Q: The target is the bacterial pyridoxal phosphate homeostasis protein: MTQSHSSPRDARDTILSRMDQAAKAAGRPAGDITLVAVSKKQPDARVEAVLATGQRVFGENRVQEAQARWAGRRADHDGLELRLIGPLQSNKAQDAVELFDVIETLDREKLAKALVKAMDATGRRPRLYVQVNTGEEEQKAGLAPAETANFVARMREAYGLEIEGLMCIPPVEEPASLHFALLAKLAAECGLAKLSMGMSADYETAIKLGATSVRVGSALFGPRPDPA

The starting minibinder is: MRREEFREMDEIFERIERNVPRLTPEELDRALERFFRRYAPELRRRFAGLDERERERRVRERIERIRKLIELIFPKPFEEFLEERERRR

The two are predicted to dock like this:
């Protein structure tokens, strides 16, 4: 069923078309870039509307919010893929490993230890991205760029963790293209092909610079309701 | 809007990134000058609430950080361009 041009289906189709166009402009195959629907703090009705379009990959910032939304829904939606795209406290690692298919925010050895313990305890092994603080912003999550290759190697060698790719969230005060290019360079140095980068404002630029998944919230769901 | 202003700088950088292997040192230098010529006024606008001395300090600091970021992105070809230019002085 189709609604107005601002319907969830129309929004999703527009985003997918722009992703395809950016990929083609960069000489990349269409269709191999994952749209991650960022559902954090969205009303459940909007999330259900986006599910109804066929969207199956969703991103959440917080483990407890994701548990409340998704734990009872997984059986209803074949192919659902949940990604943790926000900071993960080490003491929530087991809850995250139980719920998420992908964790995009590995950035320190203490968390790696907690994830290994959780994987051993649960038998689940989510796919992992290492988060890089490409802006080197103090008080922000992610590894320094200079330390990224050594950290990825250590995850493999010391912890037996497979790393699927790298993730970044560029500083709002800098052109995002610089950070996307840096992340791609670091991934190549690590032998990694997957790049989680690009959000509602800049996913086309991210795709032109090698993104393999983009994280889109408001452009897909509409503006969040004002807090009451 | 912040996004629209960065879009222009992102477009400049995309062209640089795409073409670095084919750029002469002078062409690269000119492209980077164009990038910073657009970025510096944006930084001044964002720091407009500061007095002029502090604003200019913050602008210089940010530009230097971005130069280091660009060097991380293009370490070998960019270093070769810079070394070649220094040798020709």
């Amino acid at each position: 069923m189709t609604q107005s041009h601002s319907s969830p289906r129309d929004a999703r189709d527009t985003i997918l078309s722009r992703m395809d166009q950016a990929a083609k402009a960069a000489g990349r195959p269409a269709g191999d870039i994952t749209l991650v629907a960022v559902s954090k703090k969205q009303p459940d009705a909007r999330v259900e509307a986006v599910l109804a379009t066929g969207q199956r990959v969703f991103g959440e910032n917080r483990v407890q919010e994701a548990q409340a939304r998704w734990a009872g829904r997984r059986a209803d939606h074949d192919g659902l893929e949940l990604r943790l795209i926000g900071p993960l406290q080490s003491n929530k690692a087991q809850d995250a490993v139980e719920l998420f298919d992908v964790i995009e925010t590995l950035d320190r050895e203490k968390l790696a230890k907690a994830l290994v313990k959780a994987m051993d305890a649960t038998g689940r092994r989510p796919r992992l991205y290492v988060q890089v603080n490409t802006g080197e912003e103090e008080q922000k999550a992610g590894l320094a760029p200079a330390e990224t290759a050594n950290f990825v190697a250590r995850m493999r060698e010391a912890y037996g963790l497979e790393i699927e790719g790298l993730m970044c969230i560029p500083p709002v005060e800098e052109p995002a293209s610089l950070h996307f290019a840096l992340l791609a360079k670091l991934a190549a140095e690590c032998g990694l092909a997957k790049l989680s980068m690009g959000m509602s404002a800049d996913y086309e630029t991210a795709i032109k610079l090698g993104a393999t998944s983009v994280r889109v919230g408001s452009a897909l769901f509409g503006p969040r309701p004002d807090p009451a | 809007m912040r996004r629209e202003e960065f879009r222009e700088m992102d477009e400049i950088f995309e062209r640089i990134e795409r073409n670095v292997p084919r750029l002469t040192p002078e062409e690269l230098d000119r492209a980077l000058e164009r990038f910073f010529r657009r970025y510096a006024p944006e930084l001044r606008r964002r720091f407009a609430g500061l007095d002029e001395r502090e604003r200019e300090r913050r602008v210089r600091e940010r530009i230097e950080r971005i130069r280091k970021l660009i060097e991380l992105i293009f370490p070998k070809p960019f270093e070769e361009f810079l070394e070649e230019r220094e040798r020709r002085r």

A: All structures and effects here are computer predictions, with no binding measured.

Q: Would the R3K/F13W/R46F/I73N mutant bind better or worse than the starting design?

A: Far worse, as predicted, with no reliable placement on the target. Originally, binder F13 in helix 1 and I73 in helix 3 both lie against target L178 and A181. Bulky tryptophan and polar asparagine may spoil that nonpolar fit, though no swap is isolated.

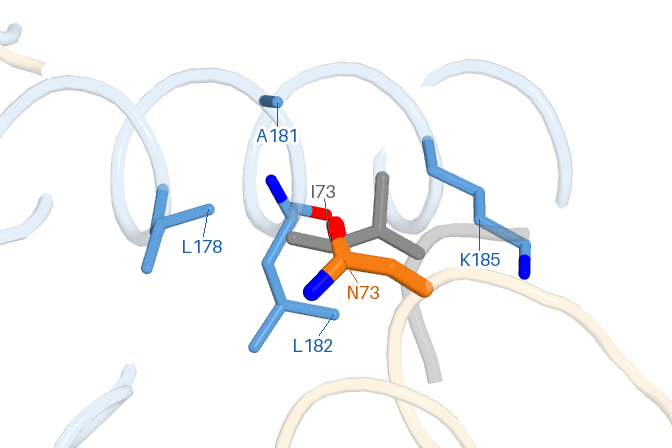
I73N near target L178, A181 and L182, with the old side chain gray, the new orange and the target blue. In every panel, a dashed line is a polar contact in that particular model; some don't hold up in repeat predictions, and the text doesn't count them.

Q: Suppose R7I/F13V/R65Y/I66E were present. Would predicted binding weaken?

A: Yes, greatly, and the pose is again uncertain. Binder R65 gives up the charge that pairs with target E174, while I66E puts an acid where isoleucine touches target E174 and L178. Repulsion and the smaller side chain at binder position 13 could both contribute.

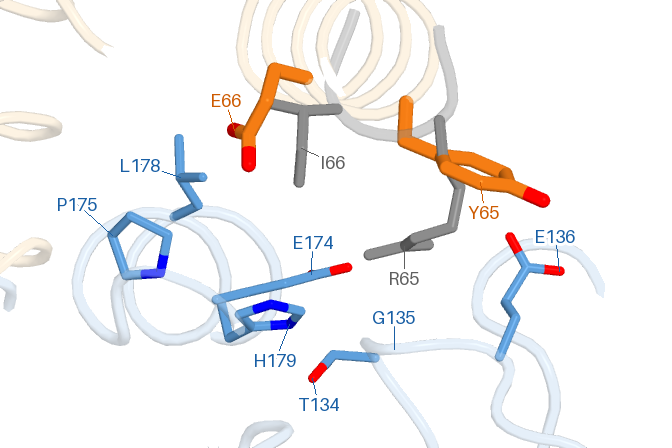
R65Y/I66E laid onto the earlier pose, near target G135, E174 and L178.

Q: Is R3G/I66V tolerated without loss of predicted affinity?

A: Yes, it even improves, making this the best design so far. Glycine in the binder's opening loop only grazes target A201, where arginine rested. Binder V66 still meets target E174 and L178, and binder R46 gains a hydrogen bond to the target's V172 backbone. Which swap helps is unclear.

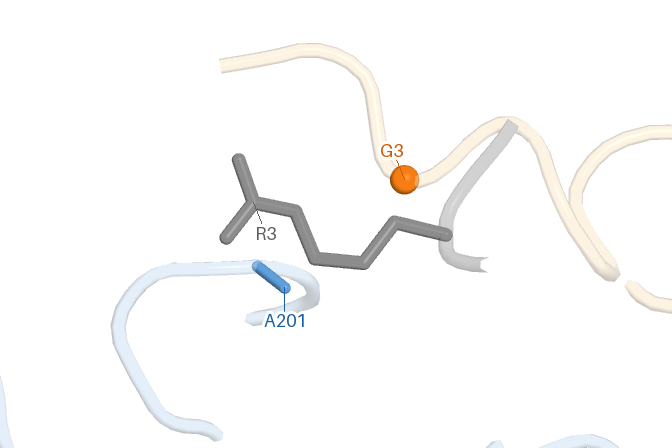
R3G beside target A201.

Q: What's the predicted outcome of R18K/L43S?

A: A large reduction against the best design so far. Binder R18 and L43 only brush target A25 and E173, and their replacements make no lasting contact. Binder F6 also loses target E173, E174 and P175, so the harm may be indirect, perhaps from losing leucine's support within the binder.

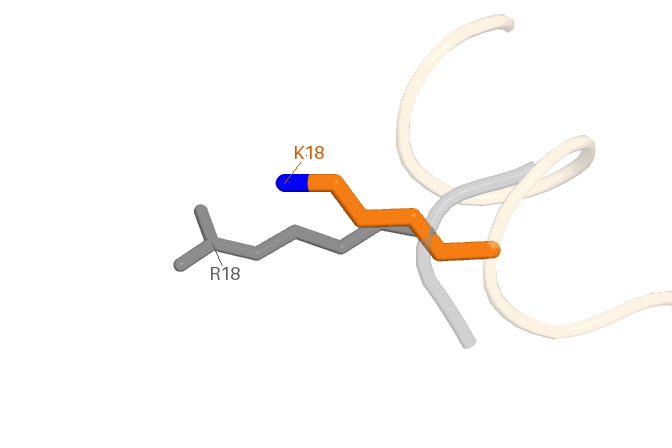
R18K, with the old binder laid onto the new pose and no target residue close enough to draw.

Q: Would R18Y/L72F bind better or worse than the best design so far?

A: Worse, by prediction. Both aromatics add contact: binder Y18 with target A26 and K208, and binder F72 with target L182 and K185, which leucine hardly reaches. But binder L69 loses target H179. The larger rings may disturb neighboring packing.

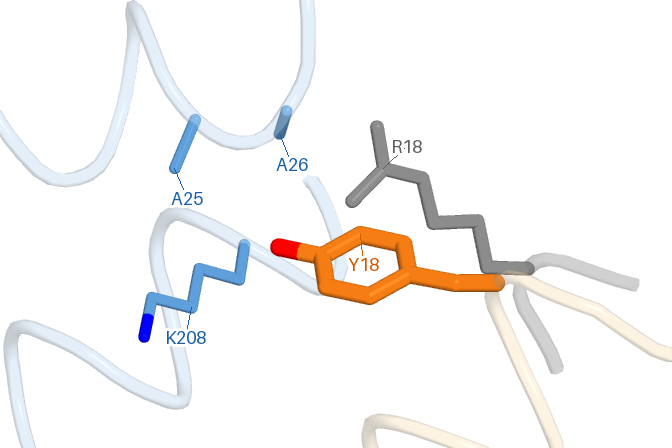
R18Y near target A25, A26 and K208.

Q: Suppose D10N/E17H were present. Would predicted binding suffer?

A: No, it improves, and both helix 1 swaps carry forward. Binder N10 keeps aspartate's hydrogen bonds to target S177, adds one to the A176 backbone and touches P175. Binder H17 reaches target A181 as well as L209. Neutral side chains plausibly suit this largely uncharged patch, though the two share the credit.

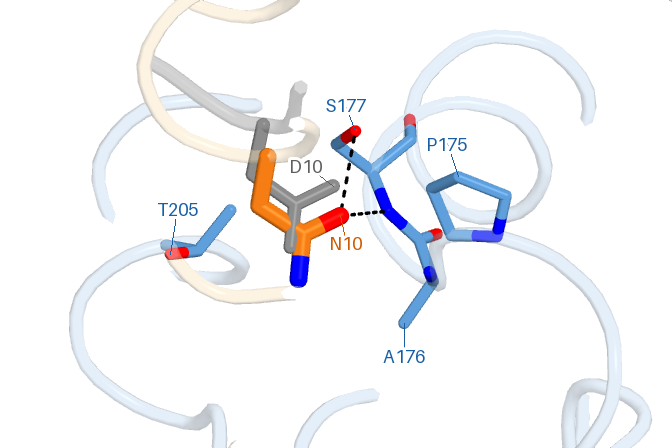
D10N among target P175, A176, S177 and T205.

Q: Is M9L/H17Y/R65H/P75D tolerated without loss of predicted affinity?

A: Yes, it is about unchanged, so the best design so far stands. Binder L9 still touches target P175, and binder Y17 keeps target A181 and L209. Binder H65 trades a salt bridge to target E174 for a hydrogen bond, while binder loop residue D75 pairs with target K185.

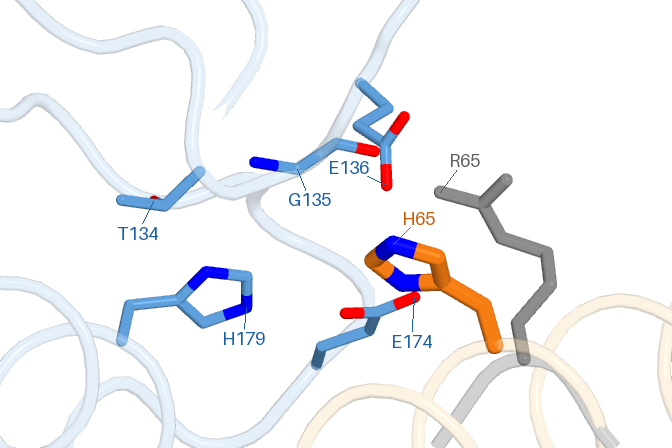
R65H near target G135 and E174.

Q: What's the computed outcome of M9L/Y39W?

A: A large reduction. Binder Y39 in helix 2 hydrogen-bonds to the target's E173 backbone and rests on P175, whereas tryptophan merely skims E173. Binder N10 also loses its bonds to the target backbone. Since M9L appears in the previous, tolerated mutant, Y39W is the likelier cause.

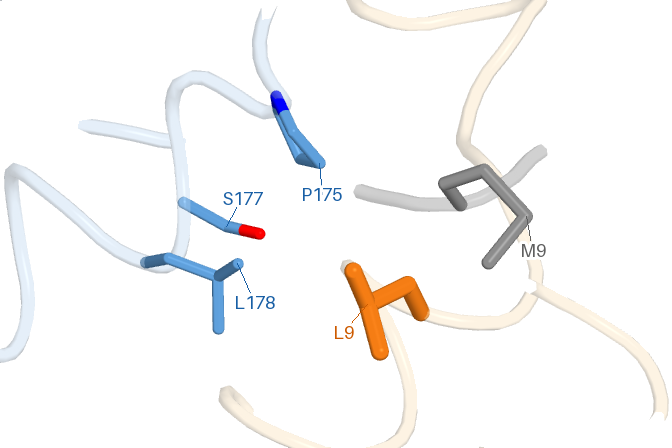
M9L near target P175 and L178.

Q: Would F6L/R88Y bind better or worse than the best design so far?

A: Neither; the prediction is about the same. Leucine in the binder's opening loop lets go of target E173 and E174 but keeps P175, perhaps the contact that matters. Binder position 88, in helix 4, has no stable target contact either way.

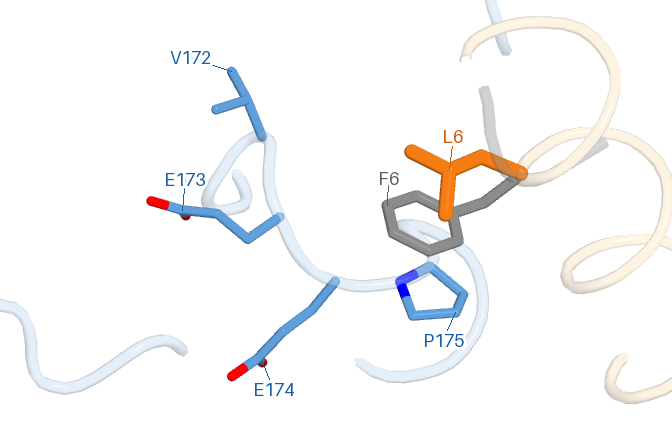
F6L beside target E173, E174 and P175.

Q: Suppose Y39H/L72F were present. Would predicted binding weaken?

A: Yes, sharply. Binder H39 holds neither target E173 nor P175, although binder F72 spreads from target L182 to K185 and L186. Tyrosine's reach and hydroxyl seem hard to replace, but L72F also appears in an earlier weaker mutant and may share the blame.

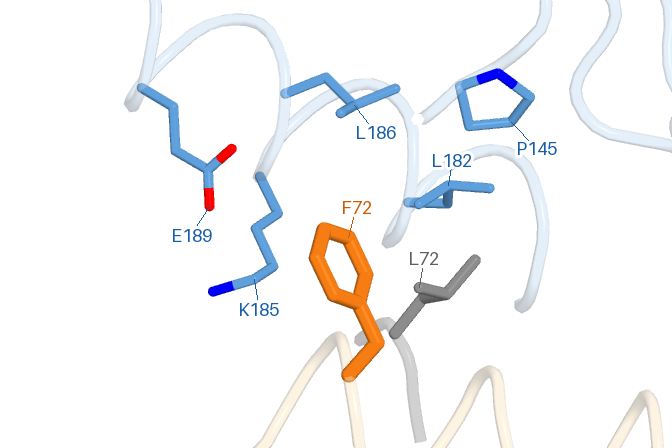
L72F near target L182, K185 and L186.

Q: Is E4N/F6L/R62Q/I73H tolerated without loss of predicted affinity?

A: No, it falls. Binder Q62 in helix 3 replaces salt bridges to target E173 and E174 with a hydrogen bond to E174. Binder H73 leaves target L178 and L182, touching A181 and K185. These losses probably matter more than the peripheral E4N or the previously tolerated F6L.

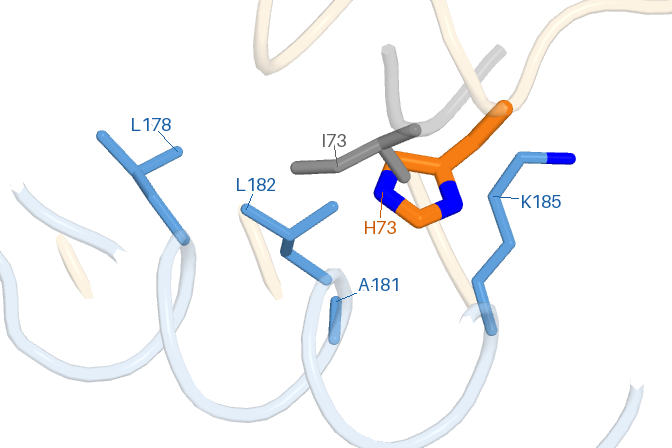
I73H near target L178, A181, L182 and K185.

Q: What's the modelled outcome of E14Q/P75Y?

A: No meaningful shift. Binder Q14 keeps target L209 but loses K208, and binder Y75 gives up proline's contact with target K185. Those lysine contacts appear dispensable.

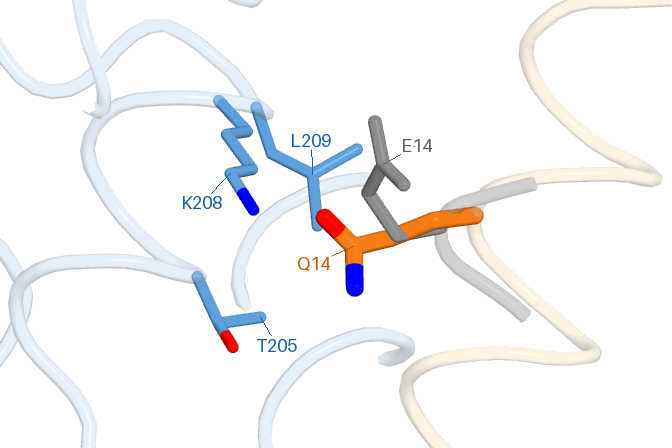
E14Q near target T205, K208 and L209.

Q: Would F13M/E14W/R46F/I73W bind better or worse than the best design so far?

A: Far worse, the prediction says. Binder M13 keeps target L178 but loses S177 and A181, and binder W73 loses target L182. Binder W14 retains target K208 and L209, and binder F46 settles against target V172 and E173. Disrupted packing around the target's leucines is a plausible cause.

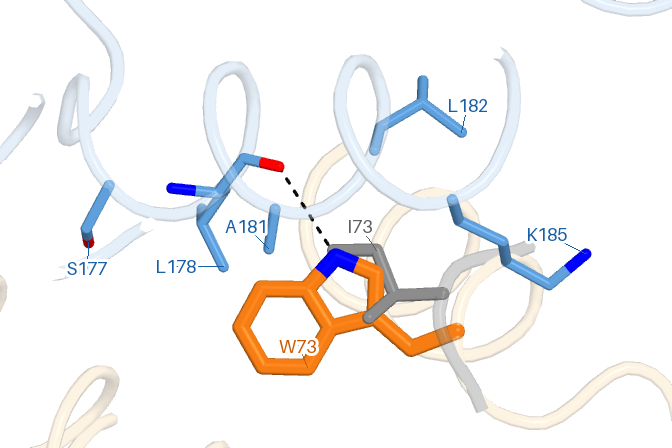
I73W near target L178, A181 and L182.

Q: Suppose M9I/N10Y were present. Would predicted binding drop?

A: Yes, steeply. Binder Y10 lies against target K208 and L209, abandoning asparagine's hydrogen bonds to A176 and S177, and binder I9 loses target P175. The ring is probably too large for the spot asparagine fills.

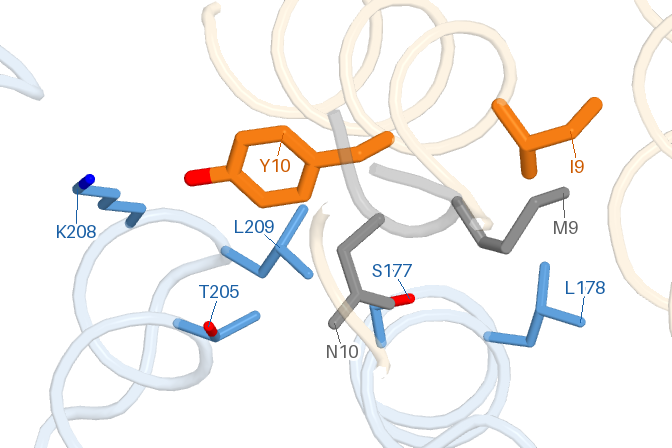
M9I/N10Y, with the old binder laid onto the new pose, near target S177, L178, K208 and L209.

Q: Is R65S/P75D tolerated without loss of predicted affinity?

A: Yes, with little change. Binder S65 hydrogen-bonds to target E174, replacing arginine's salt bridge and its bond to the G135 backbone. Binder D75 pairs with target K185 but sits near E189, so attraction and repulsion may offset each other.

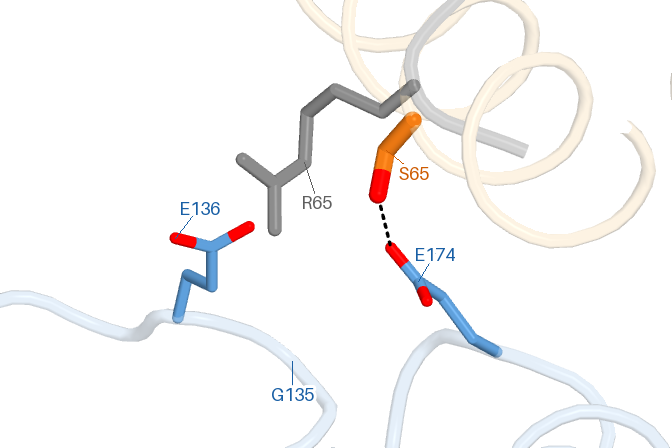
R65S near target G135, E136 and E174.

Q: What's the predicted outcome of E14I/R58K/R65S/L69V?

A: An improvement, and all four swaps are kept. Binder I14 lies against target K208 and L209, where a nonpolar side chain may fit better than glutamate. In binder helix 3, V69 retains target L178, H179 and L182, S65 bonds to target E174, and K58 has no steady contact. Binder R46 gains a salt bridge to target E173, and binder L72 reaches target P145. No single swap can be credited.

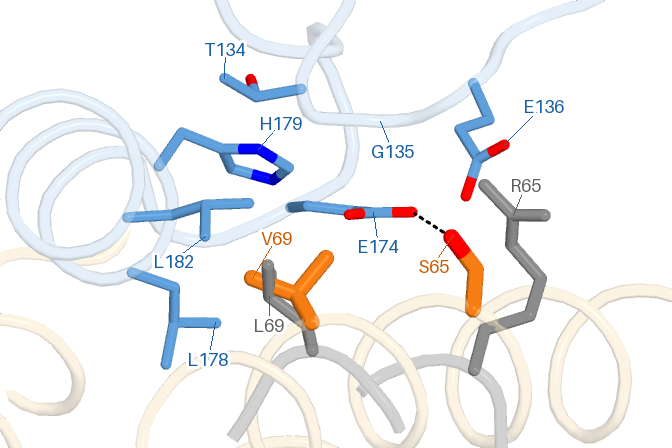
L69V/R65S near target E174, L178, H179 and L182.

Q: Which design is best overall?

A: This one, carrying R3G/D10N/E14I/E17H/R58K/R65S/I66V/L69V, has a confidently modelled interface and is predicted to bind far better than the start: MRGEEFREMNEIFIRIHRNVPRLTPEELDRALERFFRRYAPELRRRFAGLDERERERKVRERIESVRKVIELIFPKPFEEFLEERERRR

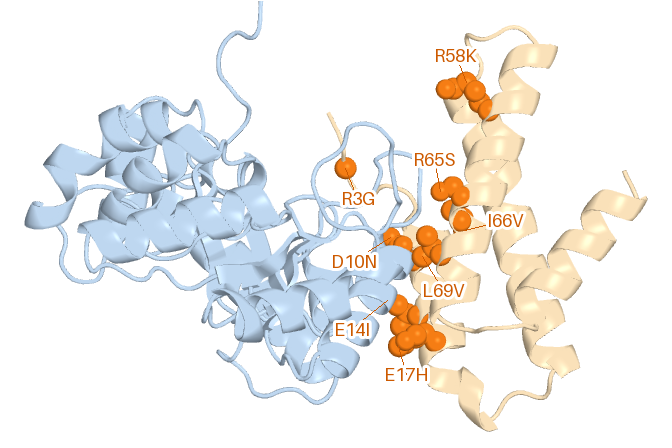
The final complex, with the target pale blue, the binder pale orange and changed side chains as orange spheres.

Q: What does this target want from a binder?

A: The predictions favor a nonpolar surface over target P175, L178, A181 and L182, supplied by binder F13, F35, V66, V69, I70, L72 and I73. Valine suffices at 66 and 69, while every mutant changing F13 or I73 fares worse, always alongside other swaps. Binder I14 and H17 extend this surface to target L209.

Around it, they favor a compact hydrogen-bonding residue at binder position 10, such as asparagine, for target A176 and S177, and tyrosine at binder position 39 for the target's E173 backbone and P175. Binder R46 and R62 complement the acidic target E173 and E174, while a neutral hydrogen-bond donor is enough at binder position 65.

They argue against larger rings at binder positions 10, 39 and 72, polar or bulky replacements for I73, and an acid at 66. Even binder residues with little target contact, such as R18 and L43, call for caution.